Mutating an antibody against an OmpA-like domain

The target was a bacterial OmpA-like domain-containing protein: MRWFSKTDLGSTFAKDCHVLLYGVFFDFNKATLKPESDSVLDKVAAMLKTDASIKAEVEGHTDNVGGDDYNLKLSDTRAASVRNWLVQHGIDAARLTSKGYGKSRPVADNGTDAGRARNRRVKLAKLSCKP

The starting antibody Fv, numbered sequentially along each chain: VH: EVQLVESGGGLVKPGGSLKLSCAASGFTFNSYFMSWVRQTPEKRLEWVAMIFHLGSGKYYPDSVKGRFTISRDNAKNTLYLQMSSLRSEDTAMYYCARSTVEIPFDYWGQGTLVTVSS VL: DIQMTQSPASQSASLGESVTITCLASQTIDSMLAWYQQKPGKSPQLLIYAASKLADGVPSRFSGSGSGTKFSFKISSLQAEDFVSYYCQQDYSFPYTFGGGTKLEIK

Co-folded model of the target and the binder:
Amino acid sequence: MRWFSKTDLGSTFAKDCHVLLYGVFFDFNKATLKPESDSVLDKVAAMLKTDASIKAEVEGHTDNVGGDDYNLKLSDTRAASVRNWLVQHGIDAARLTSKGYGKSRPVADNGTDAGRARNRRVKLAKLSCKP
Amino acid sequence: EVQLVESGGGLVKPGGSLKLSCAASGFTFNSYFMSWVRQTPEKRLEWVAMIFHLGSGKYYPDSVKGRFTISRDNAKNTLYLQMSSLRSEDTAMYYCARSTVEIPFDYWGQGTLVTVSS
Amino acid sequence: DIQMTQSPASQSASLGESVTITCLASQTIDSMLAWYQQKPGKSPQLLIYAASKLADGVPSRFSGSGSGTKFSFKISSLQAEDFVSYYCQQDYSFPYTFGGGTKLEIK
């Protein structure tokens, strides 16, 4: 299993206490996971199964397009979809929470298409860590 | 068949407290936002609380903020509203209602009456 | 807060006629407006969402239109059961707010 011990996902999560879930996809304004997401979510599930002590929050984030409250609801529903997928794939529900942050935590410039794309993200955060 | 059944209403004096319940069945409860909406004796509809489907967000208008607390128990398919410091203007029929990001309140319960009077 | 001004407060009409009810938002709500019907003694029932989309099972004589701040709700070919109350509601931003209602009465 040297592949999993050397992946950016597991080592990033261990080092930083959080990791961006690149490869989680939704249709525009939808919270239903696209099947392309299965690849990254299988890796997340495997990581969480390797260390049963991990408790984590799935965080949803948007760009700045649309209303604050709409983005809170959309991001929260997307985060919950990811959490529920993980629970359905063998992760104890008590280990996971989910929360939408809407557009409140940008990581890139919302003035550009590239920045908005980076802000539209799902993040896994370790609950026992302090940033 | 979707069902939402409220309970816990009644007569209470100003300053008192009540806890309302809403029992849900016929749908996947934790896939929905849940709200309390009240209708005053003047027939005005007022949204009073929303809770996100896994409990991560709770929202209130200023008129009830600090006095009302919405909660849910997804294992029991039940929504709650804890009301405290009740005022005469809180007199209303209280409905629970479900929603999604796209579709607003598509199902409502039959309501439970709260009367706040001396 | 977004104020929803609904007009008229009451409207008389005959069976088979058409009526239009309007809602005006105090600021843009894009198309995030819903219309509800409420029969006496019953809870509200969703008819229209996203300004113009019919909810499941709603007859096609009901329709909605508008965007931004001005919205219309129309009932074509009024049936006896349509002479009840109607409300608009914005779901654009918290706090969600309702129009004051329109009571539709048979002439």

All structures and outcomes here were computed, not measured.

The first mutant was heavy-chain p.Leu54Phe, in CDR-H2, where leucine had rested against target Ala80. It showed a predicted gain in affinity and became the reference. The ring kept Ala80 and reached Arg83, probably covering more of the helix. Heavy-chain Asn30 gained a hydrogen bond to target Asn84, and the heavy-chain His53 backbone one to Asp76, while heavy-chain Tyr59 eased away from Leu72.

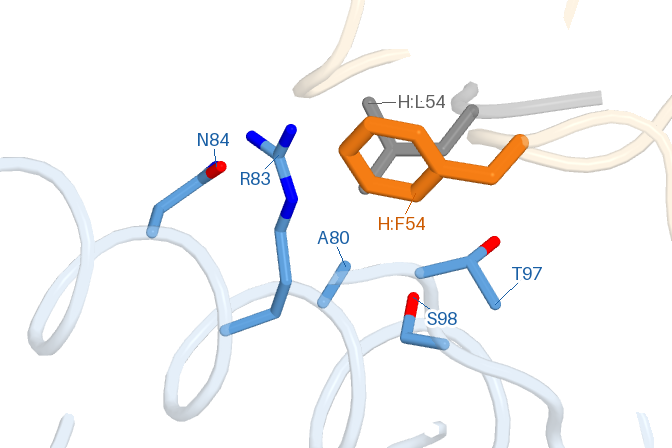
Heavy-chain p.Leu54Phe near target Ala80 and Arg83, with the old side chain gray, the new one orange and the target blue. These views use one predicted model apiece and draw its polar contacts as dashes; the text follows the consensus of the predictions, so the two can differ.

Light-chain p.Phe94Leu changed a CDR-L3 residue that lay against target Asp69 and hydrogen-bonded to it through the backbone. In silico, affinity declined sharply relative to the reference. The complex could not be modelled reliably, leaving the cause unclear.

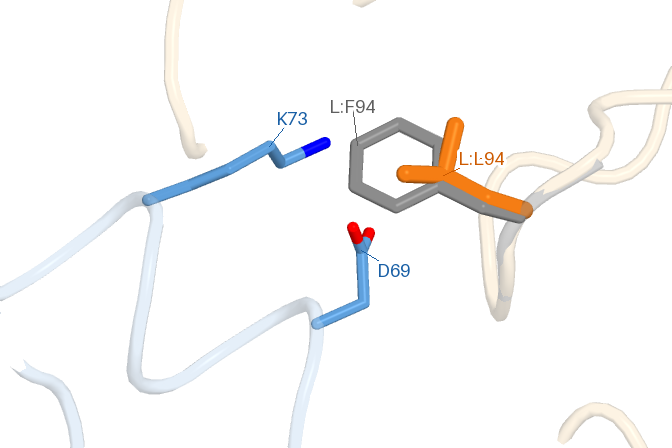
Light-chain p.Phe94Leu beside target Asp69 and Lys73.

Heavy-chain p.Phe52His + p.Phe54Trp altered one ring lying across target Leu72, Lys73 and Asp76, and another on Ala80 and Arg83. By prediction, this was a major downgrade. No dependable structure emerged; histidine's polarity, tryptophan's bulk or both may have been responsible.

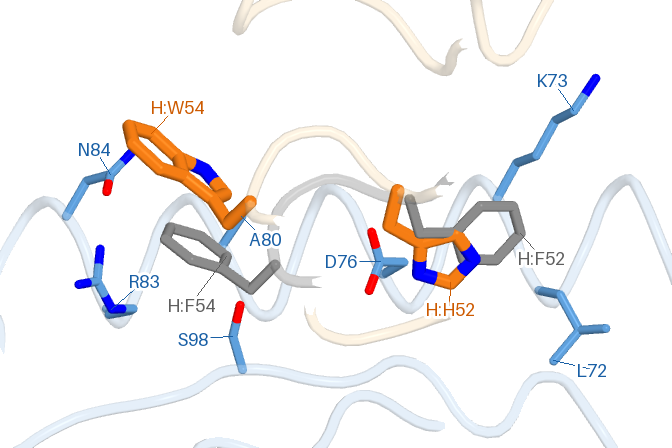
Heavy-chain p.Phe52His + p.Phe54Trp with target Leu72, Lys73, Asp76, Ala80 and Arg83.

Next came heavy-chain p.Phe33Met + p.Phe54Arg + light-chain p.Met32Asn. The phenylalanines had met target Lys73 and the Ala80–Arg83 patch, respectively, while the methionine grazed Tyr70. The result was much weaker predicted binding, with no settled placement. An arginine facing target Arg83 could be repelled, though the mutations were not separated.

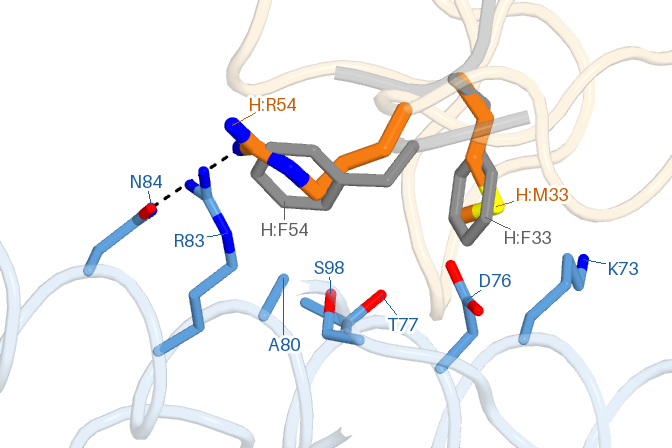
Heavy-chain p.Phe33Met and p.Phe54Arg near target Lys73, Ala80 and Arg83.

Heavy-chain p.His53Lys + p.Phe54Glu + p.Ser56Ala rewrote much of CDR-H2. His53 had hydrogen-bonded to target Asp76 and Thr77, Phe54 covered Ala80 and Arg83, and Ser56 bonded to Asp76 while touching Lys99. The combination greatly weakened modelled affinity, and the binding geometry was uncertain. Giving up rings and a bonding hydroxyl together plausibly cost more than any new charge pairing could repay.

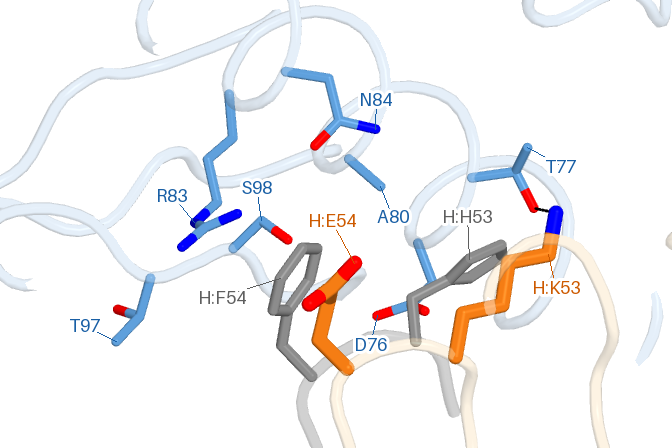
Heavy-chain p.His53Lys and p.Phe54Glu near target Asp76, Thr77, Ala80 and Arg83.

In heavy-chain p.Asn30Trp + p.Phe33Tyr + light-chain p.Tyr92Phe, the old residues had respectively bonded to target Asn84, leaned on Lys73 and brushed Asp69. Predicted binding held about steady, and the reference stayed. The tryptophan lay on target Ala80 and Asn84, the new tyrosine added hydrogen bonds to Thr77 and the Lys73 backbone, and the new phenylalanine met Gly67. Heavy-chain His53 lost its hold on target Asp76, so gains and losses may have cancelled.

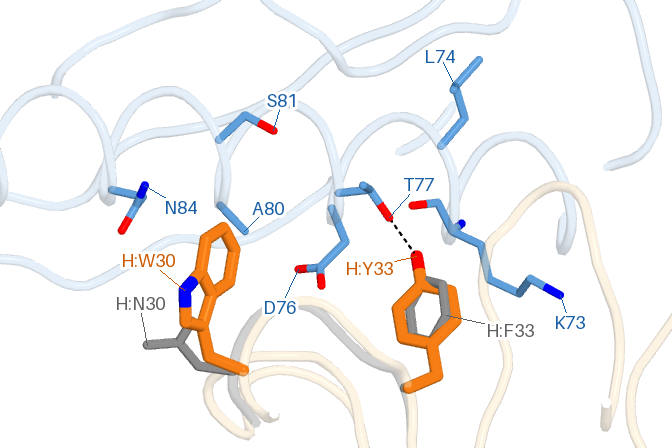
Heavy-chain p.Asn30Trp and p.Phe33Tyr with target Lys73, Thr77, Ala80 and Asn84.

Heavy-chain p.Phe52Lys + p.Tyr59Ser replaced the ring spanning target Leu72, Lys73 and Asp76, and a tyrosine that only skimmed Leu72. The mutant showed a large computed loss in affinity and no trustworthy arrangement. Lysine at 52 was the likelier culprit, since it exchanged a broad nonpolar face for a positive charge beside target Lys73.

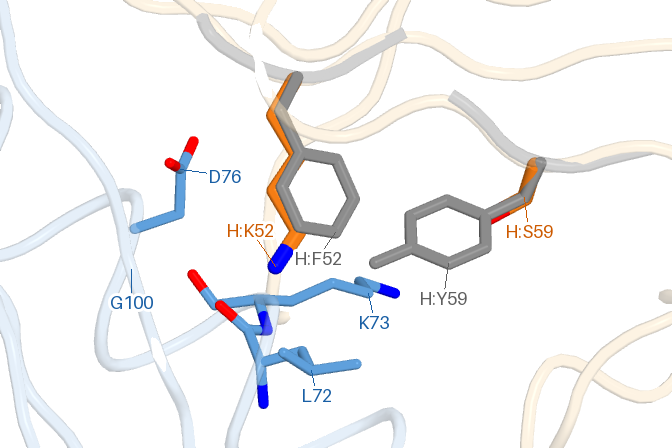
Heavy-chain p.Phe52Lys + p.Tyr59Ser overlaid on the earlier pose, near target Leu72, Lys73 and Asp76.

Heavy-chain p.Asn30Gln lengthened the CDR-H1 amide that bonded to target Asn84. In silico, affinity fell below that of the reference. Glutamine hardly reached Asn84, and heavy-chain His53 lost its backbone bond to target Asp76 and its contact with Ala80. The extra carbon probably misplaced the amide without offering useful packing in return.

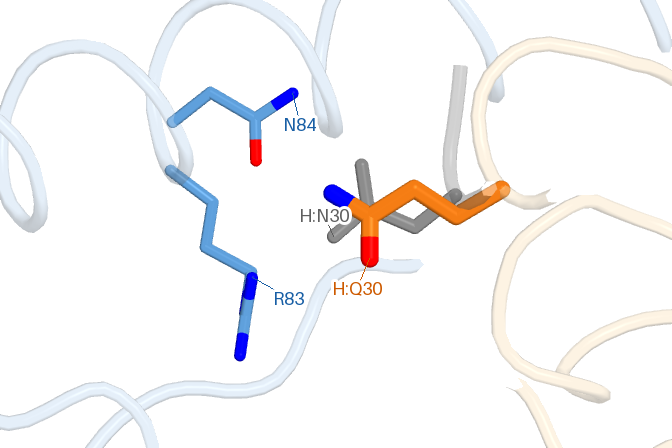
Heavy-chain p.Asn30Gln beside target Arg83 and Asn84.

Heavy-chain p.Glu102Asp + light-chain p.Ser93Thr changed residues then in marginal contact with target Lys30 and Asp69, respectively. Computationally, it looked like a wash and was not kept. The shorter acid grazed target Asn29 and Tyr70 instead, and the threonine hydrogen-bonded to Asp69. Such an exposed bond may be worth little when water can do the same job.

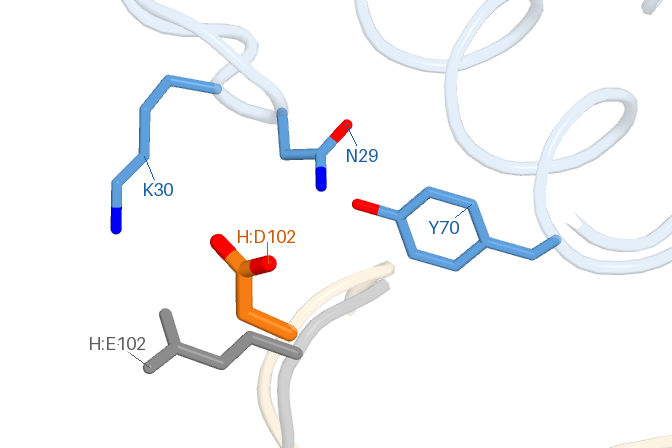
Heavy-chain p.Glu102Asp near target Asn29, Lys30 and Tyr70.

Heavy-chain p.Phe54Tyr + light-chain p.Asp91Gly + p.Tyr92Pro changed the ring on target Ala80 and Arg83, plus CDR-L3 residues faintly touching Lys73 and Asp69. This produced far weaker predicted binding, without a credible docking. Glycine loosens a backbone and proline constrains it, so the loop may have been reshaped, though the added hydroxyl could also have mattered.

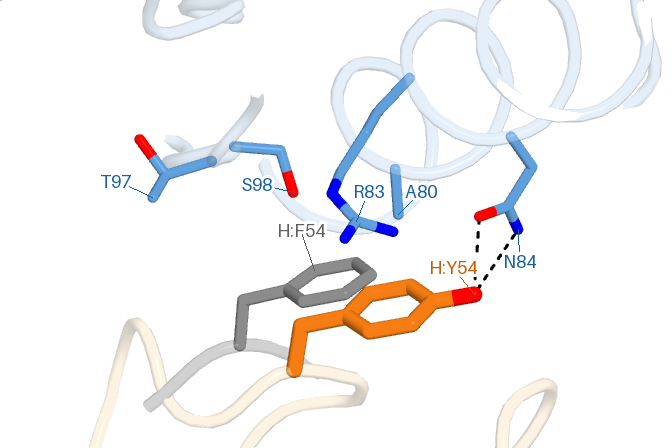
Heavy-chain p.Phe54Tyr near target Ala80, Arg83 and Asn84.

Heavy-chain p.Asn30Phe put a ring in place of the amide bonded to target Asn84. It left predicted affinity essentially as it was, and asparagine stayed. The ring settled against Asn84, suggesting that packing could stand in for the hydrogen bond.

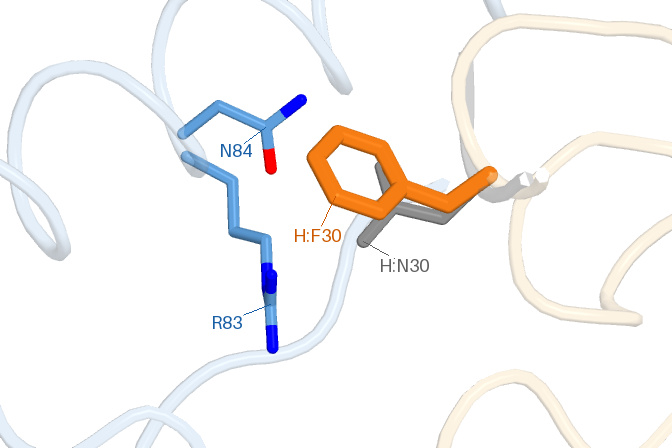
Heavy-chain p.Asn30Phe beside target Arg83 and Asn84.

Heavy-chain p.Ser31Asp + p.Phe54Val + p.Val101Arg altered a serine at the edge of target Asn84, the ring on Ala80 and Arg83, and a CDR-H3 valine nestled among Tyr70, Lys73 and Leu74. Modelled binding deteriorated severely, and the complex was poorly defined. A long, charged arginine seemed ill suited to that largely nonpolar niche, and shrinking residue 54 may have added to the loss.

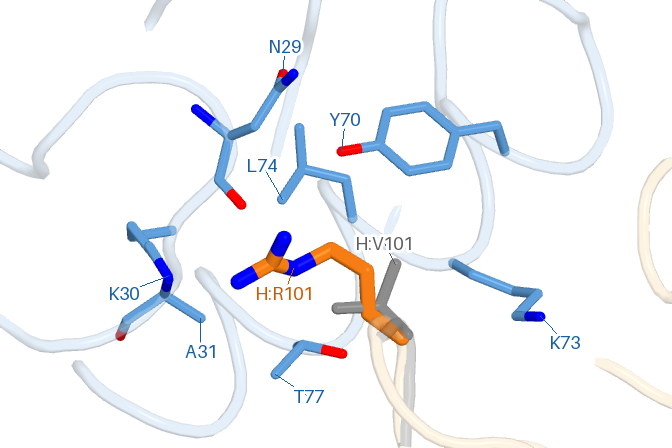
Heavy-chain p.Val101Arg overlaid on the earlier pose, among target Tyr70, Lys73 and Leu74.

Heavy-chain p.Tyr59Thr + light-chain p.Phe94Thr replaced the tyrosine skimming target Leu72 and the phenylalanine against Asp69. This mutant showed a predicted gain in affinity and became the reference. Thr59 made no lasting contact and Thr94 only brushed Asp69, but light-chain Tyr96 now lay against that aspartate and hydrogen-bonded to it. A small polar neighbour may have allowed this where leucine had not, although neither threonine was tested alone.

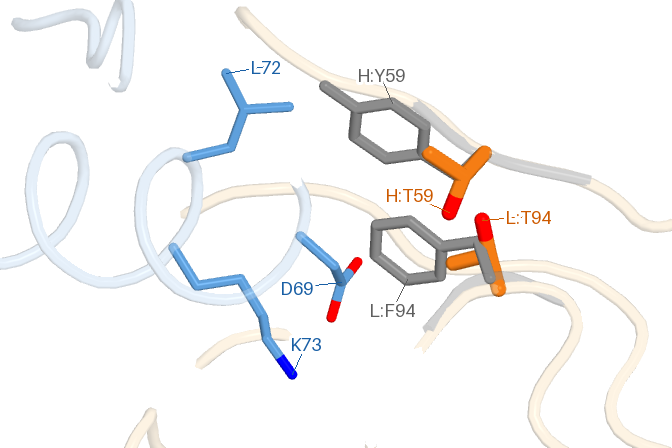
Heavy-chain p.Tyr59Thr + light-chain p.Phe94Thr near target Asp69, Leu72 and Lys73.

Heavy-chain p.Phe33Ile swapped the CDR-H1 ring on target Lys73 for a branched side chain. In silico, affinity declined. Isoleucine still touched Lys73, so the contacts alone did not explain it; a flat ring may better suit lysine's hydrocarbon stem and charged tip.

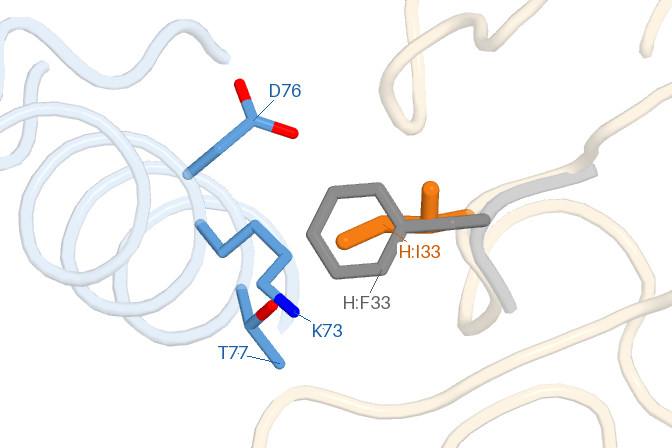
Heavy-chain p.Phe33Ile near target Lys73, Asp76 and Thr77.

Heavy-chain p.Ser31Lys changed the serine at the fringe of target Asn84. The prediction pointed to an upgrade, making this the reference. Lysine touched Asn84 just as lightly, and no new contact accounted for the gain.

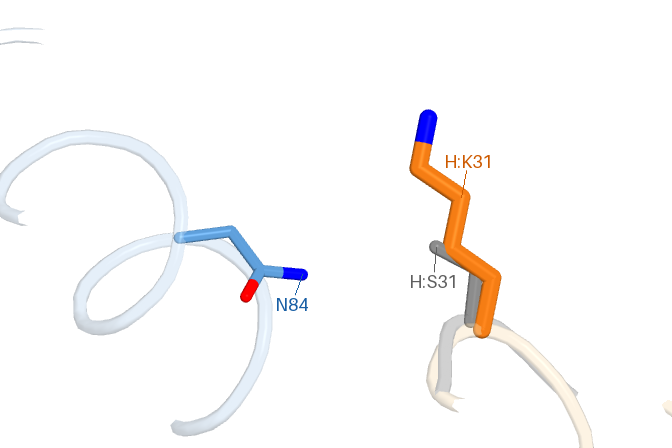
Heavy-chain p.Ser31Lys beside target Asn84.

Heavy-chain p.Lys31Gln + p.Gly57Ser + light-chain p.Ile29Val changed that peripheral lysine and residues with no persistent target contact. It produced tighter predicted binding and became the reference. Gln31 still only grazed target Asn84, and the others stayed clear. An indirect effect on loop shape was possible, but no single mutation could be credited.

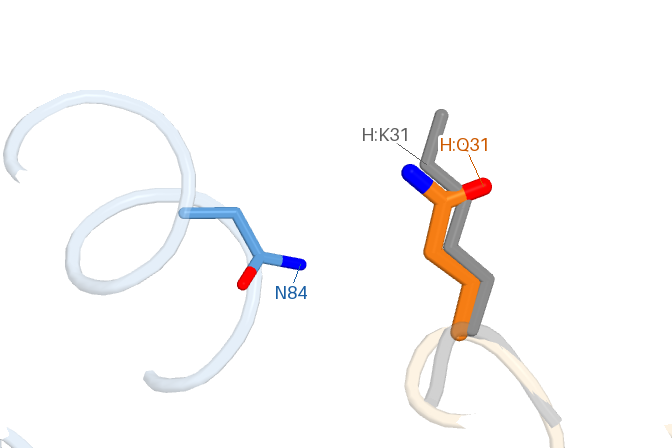
Heavy-chain p.Lys31Gln beside target Asn84.

Heavy-chain p.Phe54Trp, on its own, enlarged the ring covering target Ala80 and Arg83. It markedly weakened predicted affinity. Tryptophan kept Arg83 but left Ala80, and the hydrogen bonds from heavy-chain Asn30 to target Asn84 and from the heavy-chain His53 backbone to Asp76 disappeared. The larger ring probably pushed the neighbouring loops out of position.

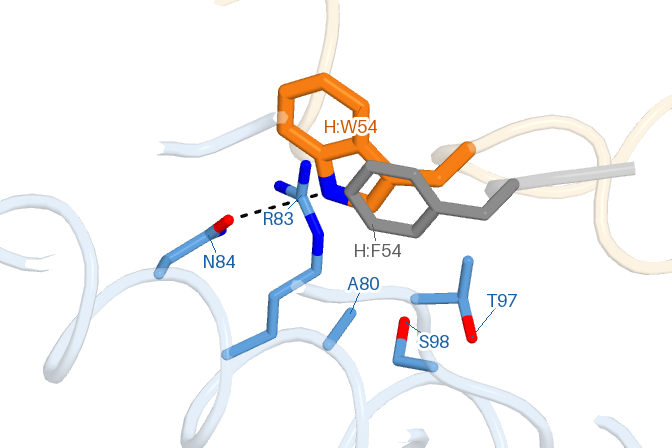
Heavy-chain p.Phe54Trp near target Ala80, Arg83 and Asn84.

The best design overall carried heavy-chain p.Ser31Gln + p.Leu54Phe + p.Gly57Ser + p.Tyr59Thr and light-chain p.Ile29Val + p.Phe94Thr. It was predicted to bind far better than the start, with a confidently modelled interface.

Its sequence: VH: EVQLVESGGGLVKPGGSLKLSCAASGFTFNQYFMSWVRQTPEKRLEWVAMIFHFGSSKTYPDSVKGRFTISRDNAKNTLYLQMSSLRSEDTAMYYCARSTVEIPFDYWGQGTLVTVSS VL: DIQMTQSPASQSASLGESVTITCLASQTVDSMLAWYQQKPGKSPQLLIYAASKLADGVPSRFSGSGSGTKFSFKISSLQAEDFVSYYCQQDYSTPYTFGGGTKLEIK

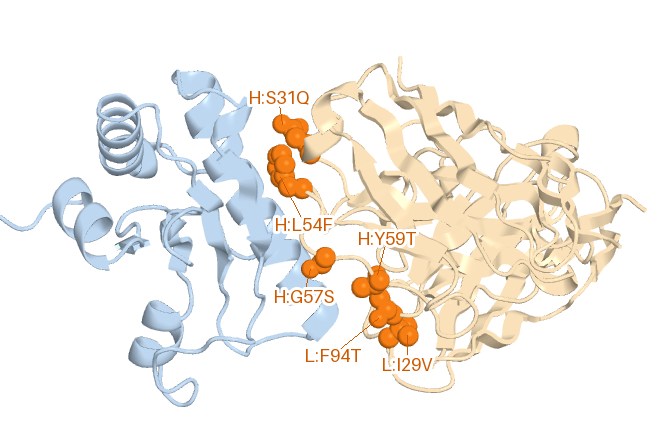
The final complex, with the target pale blue, the antibody pale orange and side chains that differ from the start as orange spheres.

The predictions favored a binder that covered the target's helical face from Asp69 to Asn84 with well-fitted nonpolar side chains. On the heavy chain, that meant phenylalanine at 54 over target Ala80 and Arg83, where leucine and tryptophan both did worse, and an aromatic ring at 33 against Lys73. Heavy-chain Phe52, Met50 and Val101 completed the packing around that lysine.

The favored polar contacts were heavy-chain His53 and Ser56 with target Asp76 and Thr77, heavy-chain Glu102 in a salt bridge with Lys30, and light-chain Tyr96 with Asp69 and Lys73. Heavy-chain position 30 accepted asparagine or a ring against target Asn84, and threonines at heavy-chain 59 and light-chain 94 did well as a pair.

The predictions argued against glutamine at heavy-chain 30, isoleucine at 33, extra bulk at 54 and leucine at light-chain 94. They also disfavored new charges at heavy-chain 52, 53, 54 or 101, and glycine with proline in CDR-L3, though those were seen only alongside other mutations.